VapC is a bacterial ribonuclease, the toxin of a toxin-antitoxin pair. The site addressed here is a mostly helical surface with a neighbouring loop, where charged side chains surround small hydrophobic patches.

Target sequence: MGKADQVKKRHLVDTDILIDALRGTKAAQAFLETHETAPLISAITVTELFSGVRNEKEKREVSDFCRAFETVPLTEEIAIRAGILHQRYSRSHGTGLADAVVAATAEVSGVILATGNKKHFPMVENILNPYSK

Starting antibody Fv: VH: EVQLQESGPSLVKPSQTLSLTCSVTGDPIKASELSWIRKFPGNKLEYMGYINSAGDHYYHPSLKSRISITRDTSKNQHYLQLSSVTTEDTATYYCANWLLVYWGEGTLVTVSA VL: DIVLTQSPATLSVTPGDSVSLSCRASQSVQIFLHWYQQKSHESPRLLIKYAKLRQSGIPSRFSGSGSGTDFTLSINSVETEDFGMYFCQQDLQDPPTFGGGTKLEIK

This is the structural model for those sequences.
């Protein structure tokens, strides 16, 4: 007896959306608040957020913010896939190394990538731009 | 959702050049890079190569001296040329997106005198 | 080239049976092993990516397992629409390669 699968709806959220939310963008904050289960983020996204902190207060704010998400570790398999994607798409689509890690994380995790920069992710089948600007 | 369709002659003589076209409709992002794959009699599949939107290409080492993959973005078409064919090149030829998620219907090419 | 060996070459089953299809790689492909179905007169259809990730629209009776060199596609309670060819494919190393296929046919 066969039955149709239901589509899974977890998201991996790109760094740009998290930065928008930290800067007070209402659409980004609203999007993040719609999730009943913690959205996923890449370990590279955590790296990017912490690289931008300037003092102990901001460090604590970023740390507290990241606790709302489930961080997917950068496994060897994700790193290998990311390197291949970066090599193949950096010239054609401007995909940066961090973008490639985000893409590989979403693909290997089997989730939907939420990003404001869909053009950098031609290799991601399940992708969403959650708001304009 | 992208649709891919192969076209070209179904019969080619030995020593000639096999020429095929892949026509693309639908989402241009999902079809901006295409691959060619062939299936021999006996169900053996072989990845032949790809071309991306920057003009970079990859060719299977065994085909490298005979194969050319090109594209015409204004027509949303990709082209496969395989020179100096033999009966061993008889196969069903497919185009697919670079990630091999979307495949064309395939076209059988017979190489026979 | 990485050789993928599929076994058995043919499985003859009755609808309702559960089956397992094997794919073995000549060297580790880690998780970069994918499964396709090809029914008569159709193009290949992606079923499973990265050894275990069932694609959207694929029935839950299909599942994948394994890593490294040994991989299995399982079909729990085969339906009449499942008969056809099944291929594994690796894309860790260039060139990407395919297994020789397993034909699933009605007994």
């Amino acid at each position: 007896m066969g039955k149709a699968d239901q589509v899974k709806k977890r998201h991996l959220v790109d760094t740009d959306i998290l930065i928008d939310a930290l800067r007070g963008t209402k659409a980004a904050q609203a999007f993040l608040e719609t999730h009943e289960t913690a959205p996923l983020i890449s370990a590279i996204t955590v790296t990017e957020l912490f690289s931008g902190v300037r003092n102990e207060k901001e460090k604590r704010e970023v740390s507290d913010f990241c606790r709302a998400f489930e961080t997917v570790p950068l496994t060897e398999e994700i790193a290998i896939r990311a390197g291949i994607l970066h090599q193949r798409y950096s010239r054609s689509h401007g995909t940066g190394l961090a973008d490639a890690v985000v893409a590989a994380t979403a693909e290997v995790s089997g989730v939907i990538l939420a990003t404001g920069n869909k053009k950098h992710f031609p290799m991601v089948e399940n992708i969403l731009n959650p708001y304009s600007k | 959702e992208v649709q891919l369709q192969e076209s070209g002659p179904s019969l080619v003589k030995p020593s000639q050049t096999l020429s095929l076209t892949c026509s693309v409709t639908g989402d241009p992002i999902k079809a901006s890079e295409l691959s060619w794959i062939r299936k021999f009699p006996g169900n053996k599949l072989e990845y032949m190569g790809y071309i991306n939107s920057a003009g970079d290409h990859y060719y299977h080492p065994s085909l490298k001296s005979r194969i050319s993959i090109t594209r015409d973005t204004s027509k949303n078409q990709h082209y496969l040329q395989l020179s100096s064919v033999t009966t061993e090149d008889t196969a069903t030829y497919y185009c697919a997106n670079w990630l091999l998620v979307y495949w064309g219907e395939g076209t059988l090419v017979t190489v026979s005198a | 080239d990485i050789v993928l060996t599929q076994s058995p070459a043919t499985l003859s089953v009755t609808p309702g049976d559960s089956v397992s299809l094997s794919c073995r790689a000549s060297q580790s492909v880690q998780i970069f092993l994918h499964w396709y179905q090809q029914k008569s007169h159709e193009s290949p259809r992606l079923l499973i990516k990265y050894a275990k990730l069932r694609q959207s629209g694929i029935p839950s009776r299909f599942s994948g397992s394994g890593s490294g060199t040994d991989f299995t596609l399982s079909i729990n309670s085969v339906e009449t629409e499942d008969f056809g060819m099944y291929f594994c494919q690796q894309d860790l190393q260039d060139p990407p390669t395919f297994g020789g296929g397993t034909k699933l046919e009605i007994k």

All structures and binding outcomes here are computed, and none has been tested by experiment. Antibody residues are marked HC (heavy chain) or LC (light chain) and numbered sequentially along each chain. Unmarked residues belong to VapC.

## Variant 1: Hydrophobic shapes

Q: HC I29 rests on P122, HC L99 on M123 and LC L53 on V108. Is the variant with HC I29V, HC L99I and LC L53W a stronger binder?

A: No, it's predicted to be far weaker than the starting design, which remains the incumbent. No reliable binding pose emerges. All three replacements are hydrophobic, so size or shape may matter at one or more of these positions.

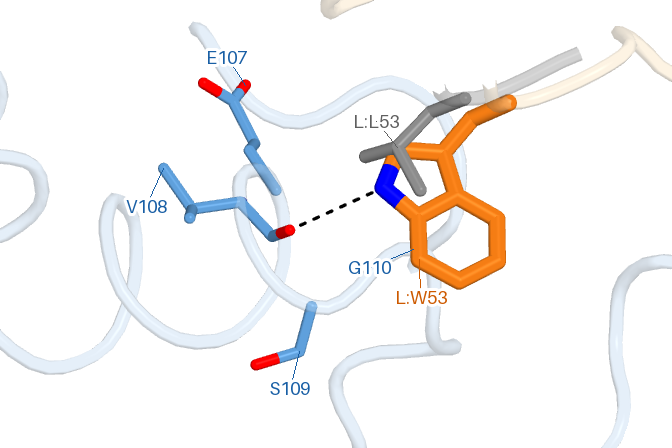
LC L53W beside target E107, V108 and S109, with the old side chain gray, the new one orange and target residues blue. The close-ups each come from a single predicted structure, whose polar contacts are dashed; the text counts only contacts that most of the models share.

## Variant 2: Light-chain loops

Q: LC F32 lies against E77, I80 and R81, LC Q30 grazes that helix, and LC D94 has no steady partner. Would LC Q30Y, LC F32K and LC D94T make binding worse or better?

A: Far worse, by prediction, and the antibody cannot be placed confidently. Trading an aromatic ring for a positive charge beside R81 is a plausible cause, though it isn't tested alone.

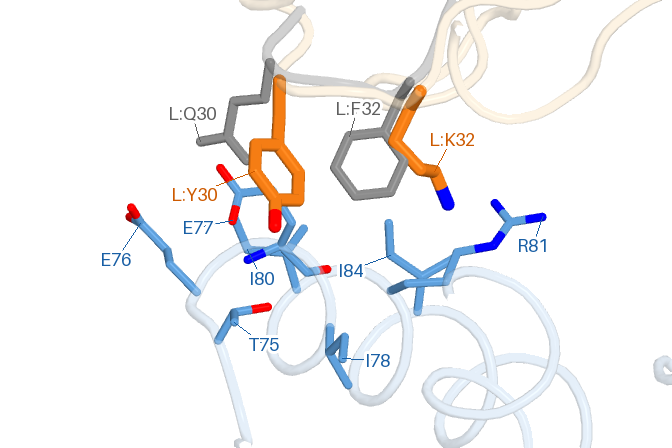
LC F32K and LC Q30Y laid onto the incumbent's pose, near target E77, I80 and R81.

## Variant 3: Hydroxyl groups

Q: HC S53 brushes S92 and H93, HC Y102 hydrogen-bonds to E125, and LC I31 contacts E77 and V108. Together, are HC S53I, HC Y102F and LC I31T affinity-enhancing, affinity-reducing or affinity-neutral?

A: Strongly affinity-reducing in the model, with no dependable structure. Phenylalanine lacks the hydroxyl that bonds to E125, which may contribute.

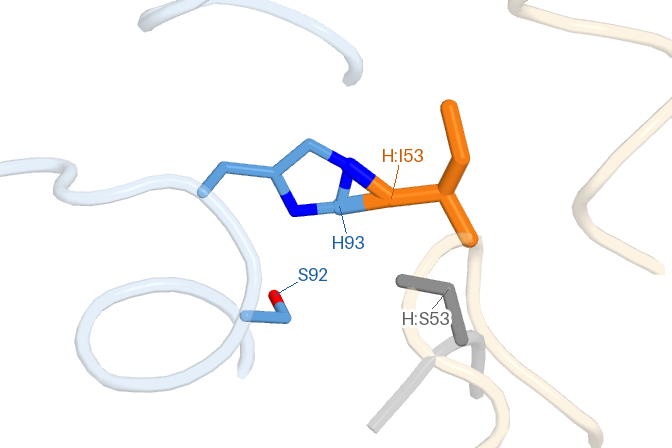
HC S53I beside target S92 and H93.

## Variant 4: Polar reach

Q: HC Y102 both bonds to and leans on E125, while LC D91 forms a salt bridge with R81. Is binding lost with HC Y102N and LC D91E?

A: Yes, predicted binding declines, and the pose is uncertain. Asparagine is shorter than tyrosine and glutamate longer than aspartate, so either could misplace a polar group.

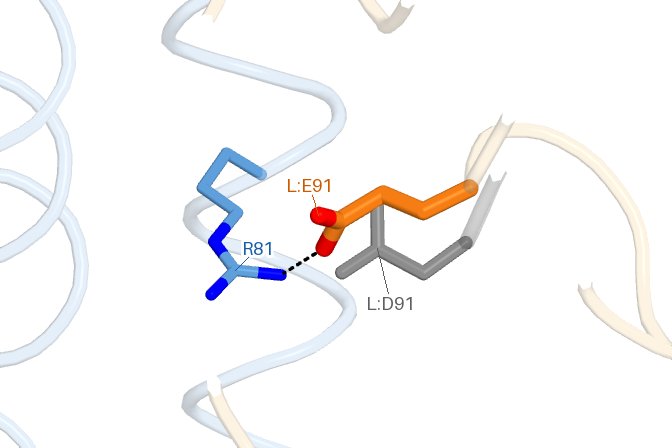
LC D91E beside target R81.

## Variant 5: Redistributing polarity

Q: HC E33 skims Y89, HC L99 in CDR-H3 sits on M123, and LC D94 is unpaired. Do HC E33V, HC L99Q and LC D94E leave affinity intact?

A: No, predicted affinity actually increases, making this the incumbent. HC V33 packs against Y89, HC Q99 keeps the M123 contact and adds a hydrogen bond to its backbone, and LC E94 forms a salt bridge with R88. HC I29 also picks up H93. Valine probably suits an aromatic neighbour better than a carboxylate does, but any of the three replacements could drive the gain.

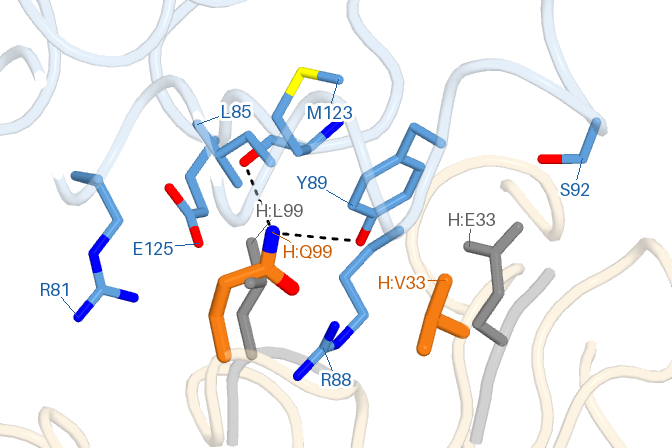
HC L99Q and HC E33V among target R88, Y89 and M123.

## Variant 6: Aromatic rings

Q: In the new incumbent, HC S53 hydrogen-bonds to S92, HC W98 rests on I84, and LC P96 makes no lasting contact. Is the variant with HC S53G, HC W98F and LC P96Y a stronger binder?

A: No, it's predicted to bind about as well, so the incumbent stays. HC F98 contacts I84 and R88, and LC Y96 hydrogen-bonds to R88, but HC G53 gives up the S92 bond. The gains and losses may cancel.

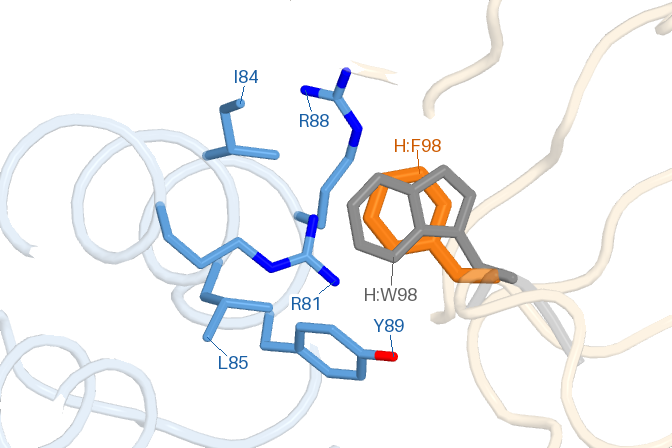
HC W98F near target I84, L85 and R88.

## Variant 7: Size and charge

Q: HC I29 contacts H93 and P122, HC V33 meets Y89, and LC Q55 just reaches Q6. Would HC I29S, HC V33I and LC Q55E make binding worse or better?

A: Worse, by prediction. HC I33 and HC W98 gain packing, but HC S29 only grazes P122, and LC E55 sits near the similarly charged E125. HC V101 and HC Y102 stop packing against E125, and the LC D91 bridge to R81 disappears. Repulsion and lost contacts probably outweigh the additions.

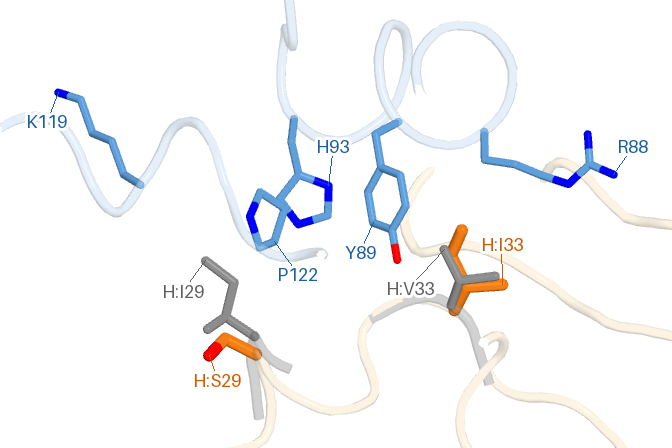
HC V33I and HC I29S with target R88, Y89, H93 and P122.

## Variant 8: Arginine partners

Q: HC N52 hydrogen-bonds to the R88 backbone, while LC D91 and LC E94 pair with R81 and R88 respectively. How should the combination of HC N52Y, LC D91V and LC E94D be categorised?

A: As sharply affinity-reducing in the model, with no trustworthy pose. Valine cannot balance the charge of R81, making it a reasonable but unproven suspect.

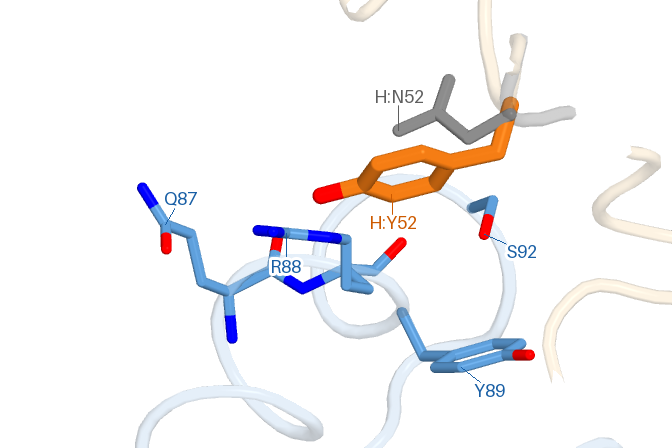
HC N52Y laid onto the incumbent's pose, near target Q87, R88 and Y89.

## Variant 9: Along the target loop

Q: HC I29 lies against H93 and P122, HC Q99 bonds to the M123 backbone, and LC Q55 brushes Q6. Is binding lost with HC I29S, HC Q99T and LC Q55E?

A: Yes, predicted binding declines steeply, and the pose is unresolved. Two replacements recur from variant 7, and threonine may add to their cost by falling short of M123.

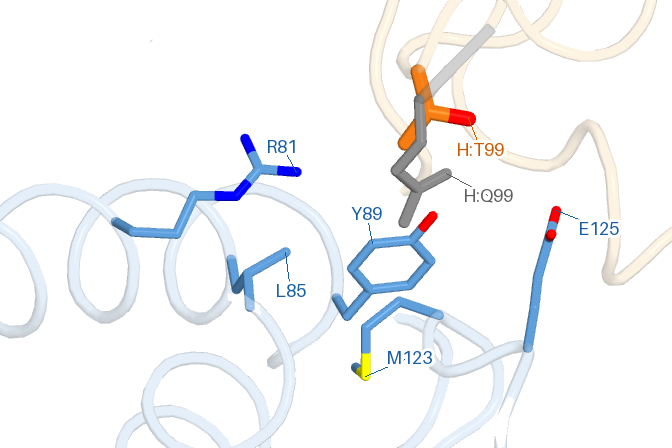
HC Q99T near target Y89, M123 and E125.

## Variant 10: Introducing charges

Q: HC I29 contacts H93 and P122, HC Y50 lies against R88 and hydrogen-bonds to it, and LC S56 skims Q6 and K9. Do HC I29D, HC Y50K and LC S56N leave affinity intact?

A: No, computed affinity drops sharply, leaving no reliable structure. Lysine would put a positive charge beside R88, a likely liability, although its effect isn't isolated.

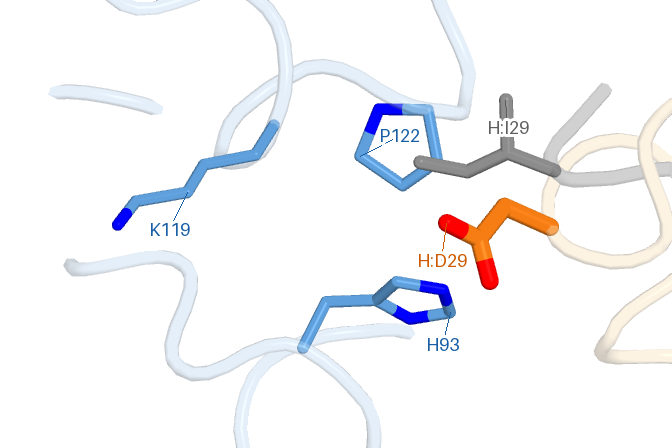
HC I29D near target H93, K119 and P122.

## Variant 11: Aspartates and a leucine

Q: HC I29 rests on H93 and P122, LC Q30 grazes E77 and I80, and LC E94 pairs with R88. Is the variant with HC I29D, LC Q30L and LC E94D a stronger binder?

A: Yes, it's predicted to be stronger, and it becomes the incumbent. HC D29 hydrogen-bonds to H93, LC D94 keeps the R88 bridge, and LC L30 stays peripheral. HC W98 gains L85, while HC K30 loses its bond to the E125 backbone and HC V101 its packing against that residue. The H93 bond may help. Evidently HC I29D and LC E94D are tolerable here, which points toward their companions in variants 10 and 8.

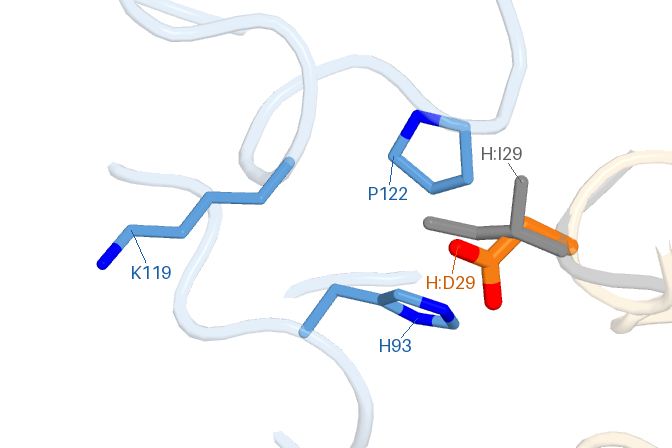
HC I29D near target H93, K119 and P122.

## Variant 12: Glycine and histidine

Q: HC S53 now only brushes S92 and H93, and HC V101 scarcely reaches E125. Would HC S53G and HC V101H make binding worse or better?

A: Better, by prediction, and both are carried forward. HC H101 packs against E125, while HC G53 stays in light contact with S92. The larger, polar histidine plausibly suits an acidic neighbour, though glycine's flexibility could also contribute.

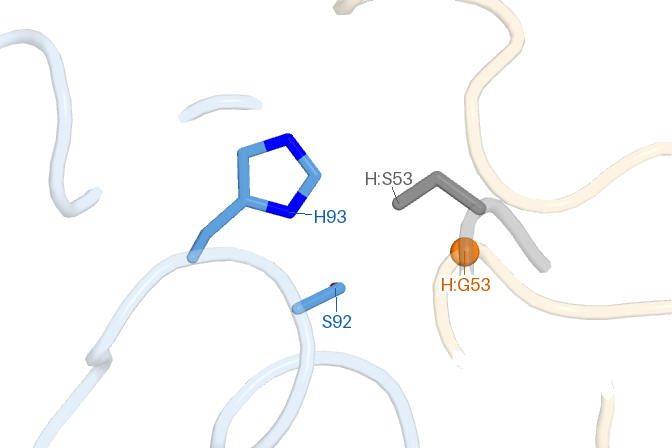
HC S53G beside target S92 and H93.

## Variant 13: Basic side chains

Q: HC K30 hydrogen-bonds to the V124 backbone, HC V33 sits on Y89, and HC G53 grazes S92. Are HC K30R, HC V33K and HC G53K jointly affinity-enhancing, affinity-reducing or affinity-neutral?

A: Strongly affinity-reducing in the model, with no convincing pose. Long, positive side chains may be hard to accommodate beside a helix already bearing R88 and R91.

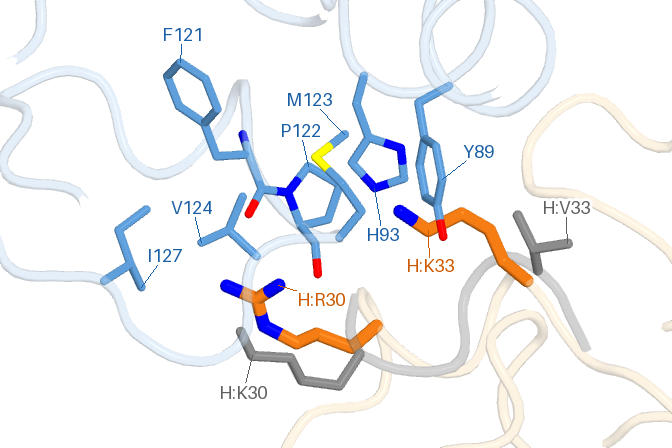
HC K30R and HC V33K laid onto the incumbent's pose, near target Y89, P122 and V124.

## Variant 14: Larger residues in CDR-H2

Q: HC N52 lightly touches Q87 and R88, HC G53 skims S92, and LC S56 has no steady partner. Is binding lost with HC N52Y, HC G53N and LC S56R?

A: No, predicted binding is preserved, and the incumbent stays. HC Y52 rests on R88, and HC N53 hydrogen-bonds to the backbones of Q87, R88 and R91. HC N53 also packs against R91, which HC A54 no longer does, while LC R56 stays unengaged. The contacts don't explain why the extra bonds bring no gain.

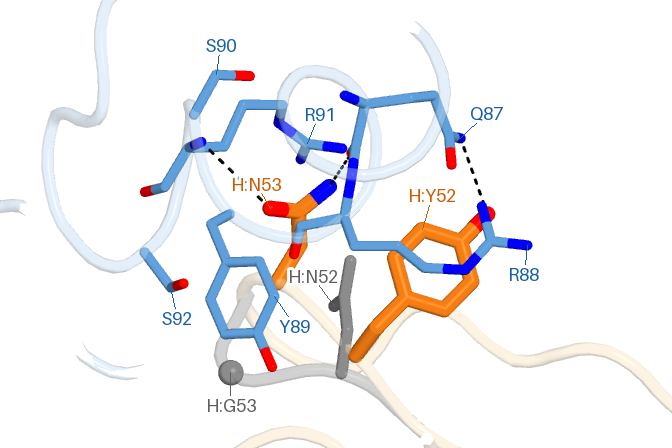
HC G53N and HC N52Y beside target Q87, R88, R91 and S92.

## What VapC wants

The best design is variant 12: VH: EVQLQESGPSLVKPSQTLSLTCSVTGDPDKASVLSWIRKFPGNKLEYMGYINGAGDHYYHPSLKSRISITRDTSKNQHYLQLSSVTTEDTATYYCANWQLHYWGEGTLVTVSA VL: DIVLTQSPATLSVTPGDSVSLSCRASQSVLIFLHWYQQKSHESPRLLIKYAKLRQSGIPSRFSGSGSGTDFTLSINSVETEDFGMYFCQQDLQDPPTFGGGTKLEIK

It carries HC I29D, HC E33V, HC S53G, HC L99Q, HC V101H and LC Q30L, with LC 94 back at aspartate. It is predicted to bind far better than the starting design, with moderate confidence in the modelled interface.

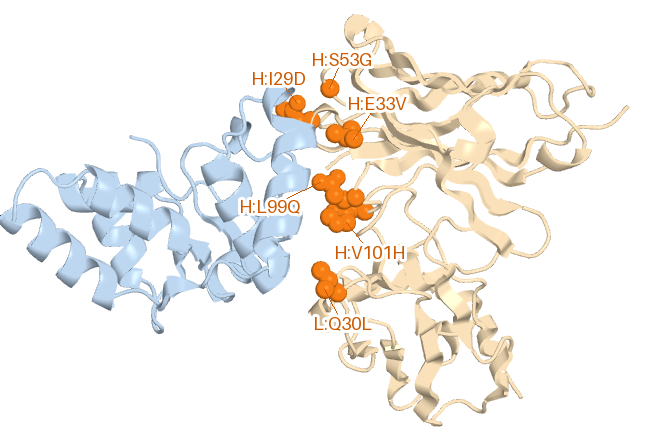
The final complex, with VapC pale blue, the antibody pale orange and side chains that differ from the start as orange spheres.

The predictions favor acidic partners for the target's arginines: LC D91 for R81, LC D94 for R88 and HC D56 for R91. Aromatic rings cover the same helix, with LC F32 on E77, I80 and R81, HC W98 on I84, L85 and R88, and HC Y50 on R88. A compact hydrophobic residue at HC 33 meets Y89, while LC Y50 and LC L53 cover V108.

Toward the target loop, they favor polar side chains. HC D29 bonds to H93, HC K30 to the V124 backbone and HC Q99 now to Y89, while HC H101 and HC Y102 engage E125.

Because replacements always come in groups, individual rules remain inferences. Still, the predictions argue against placing lysines near the arginines, adding an acid near E125, removing the R81 salt bridge or giving up the tyrosine at HC 102.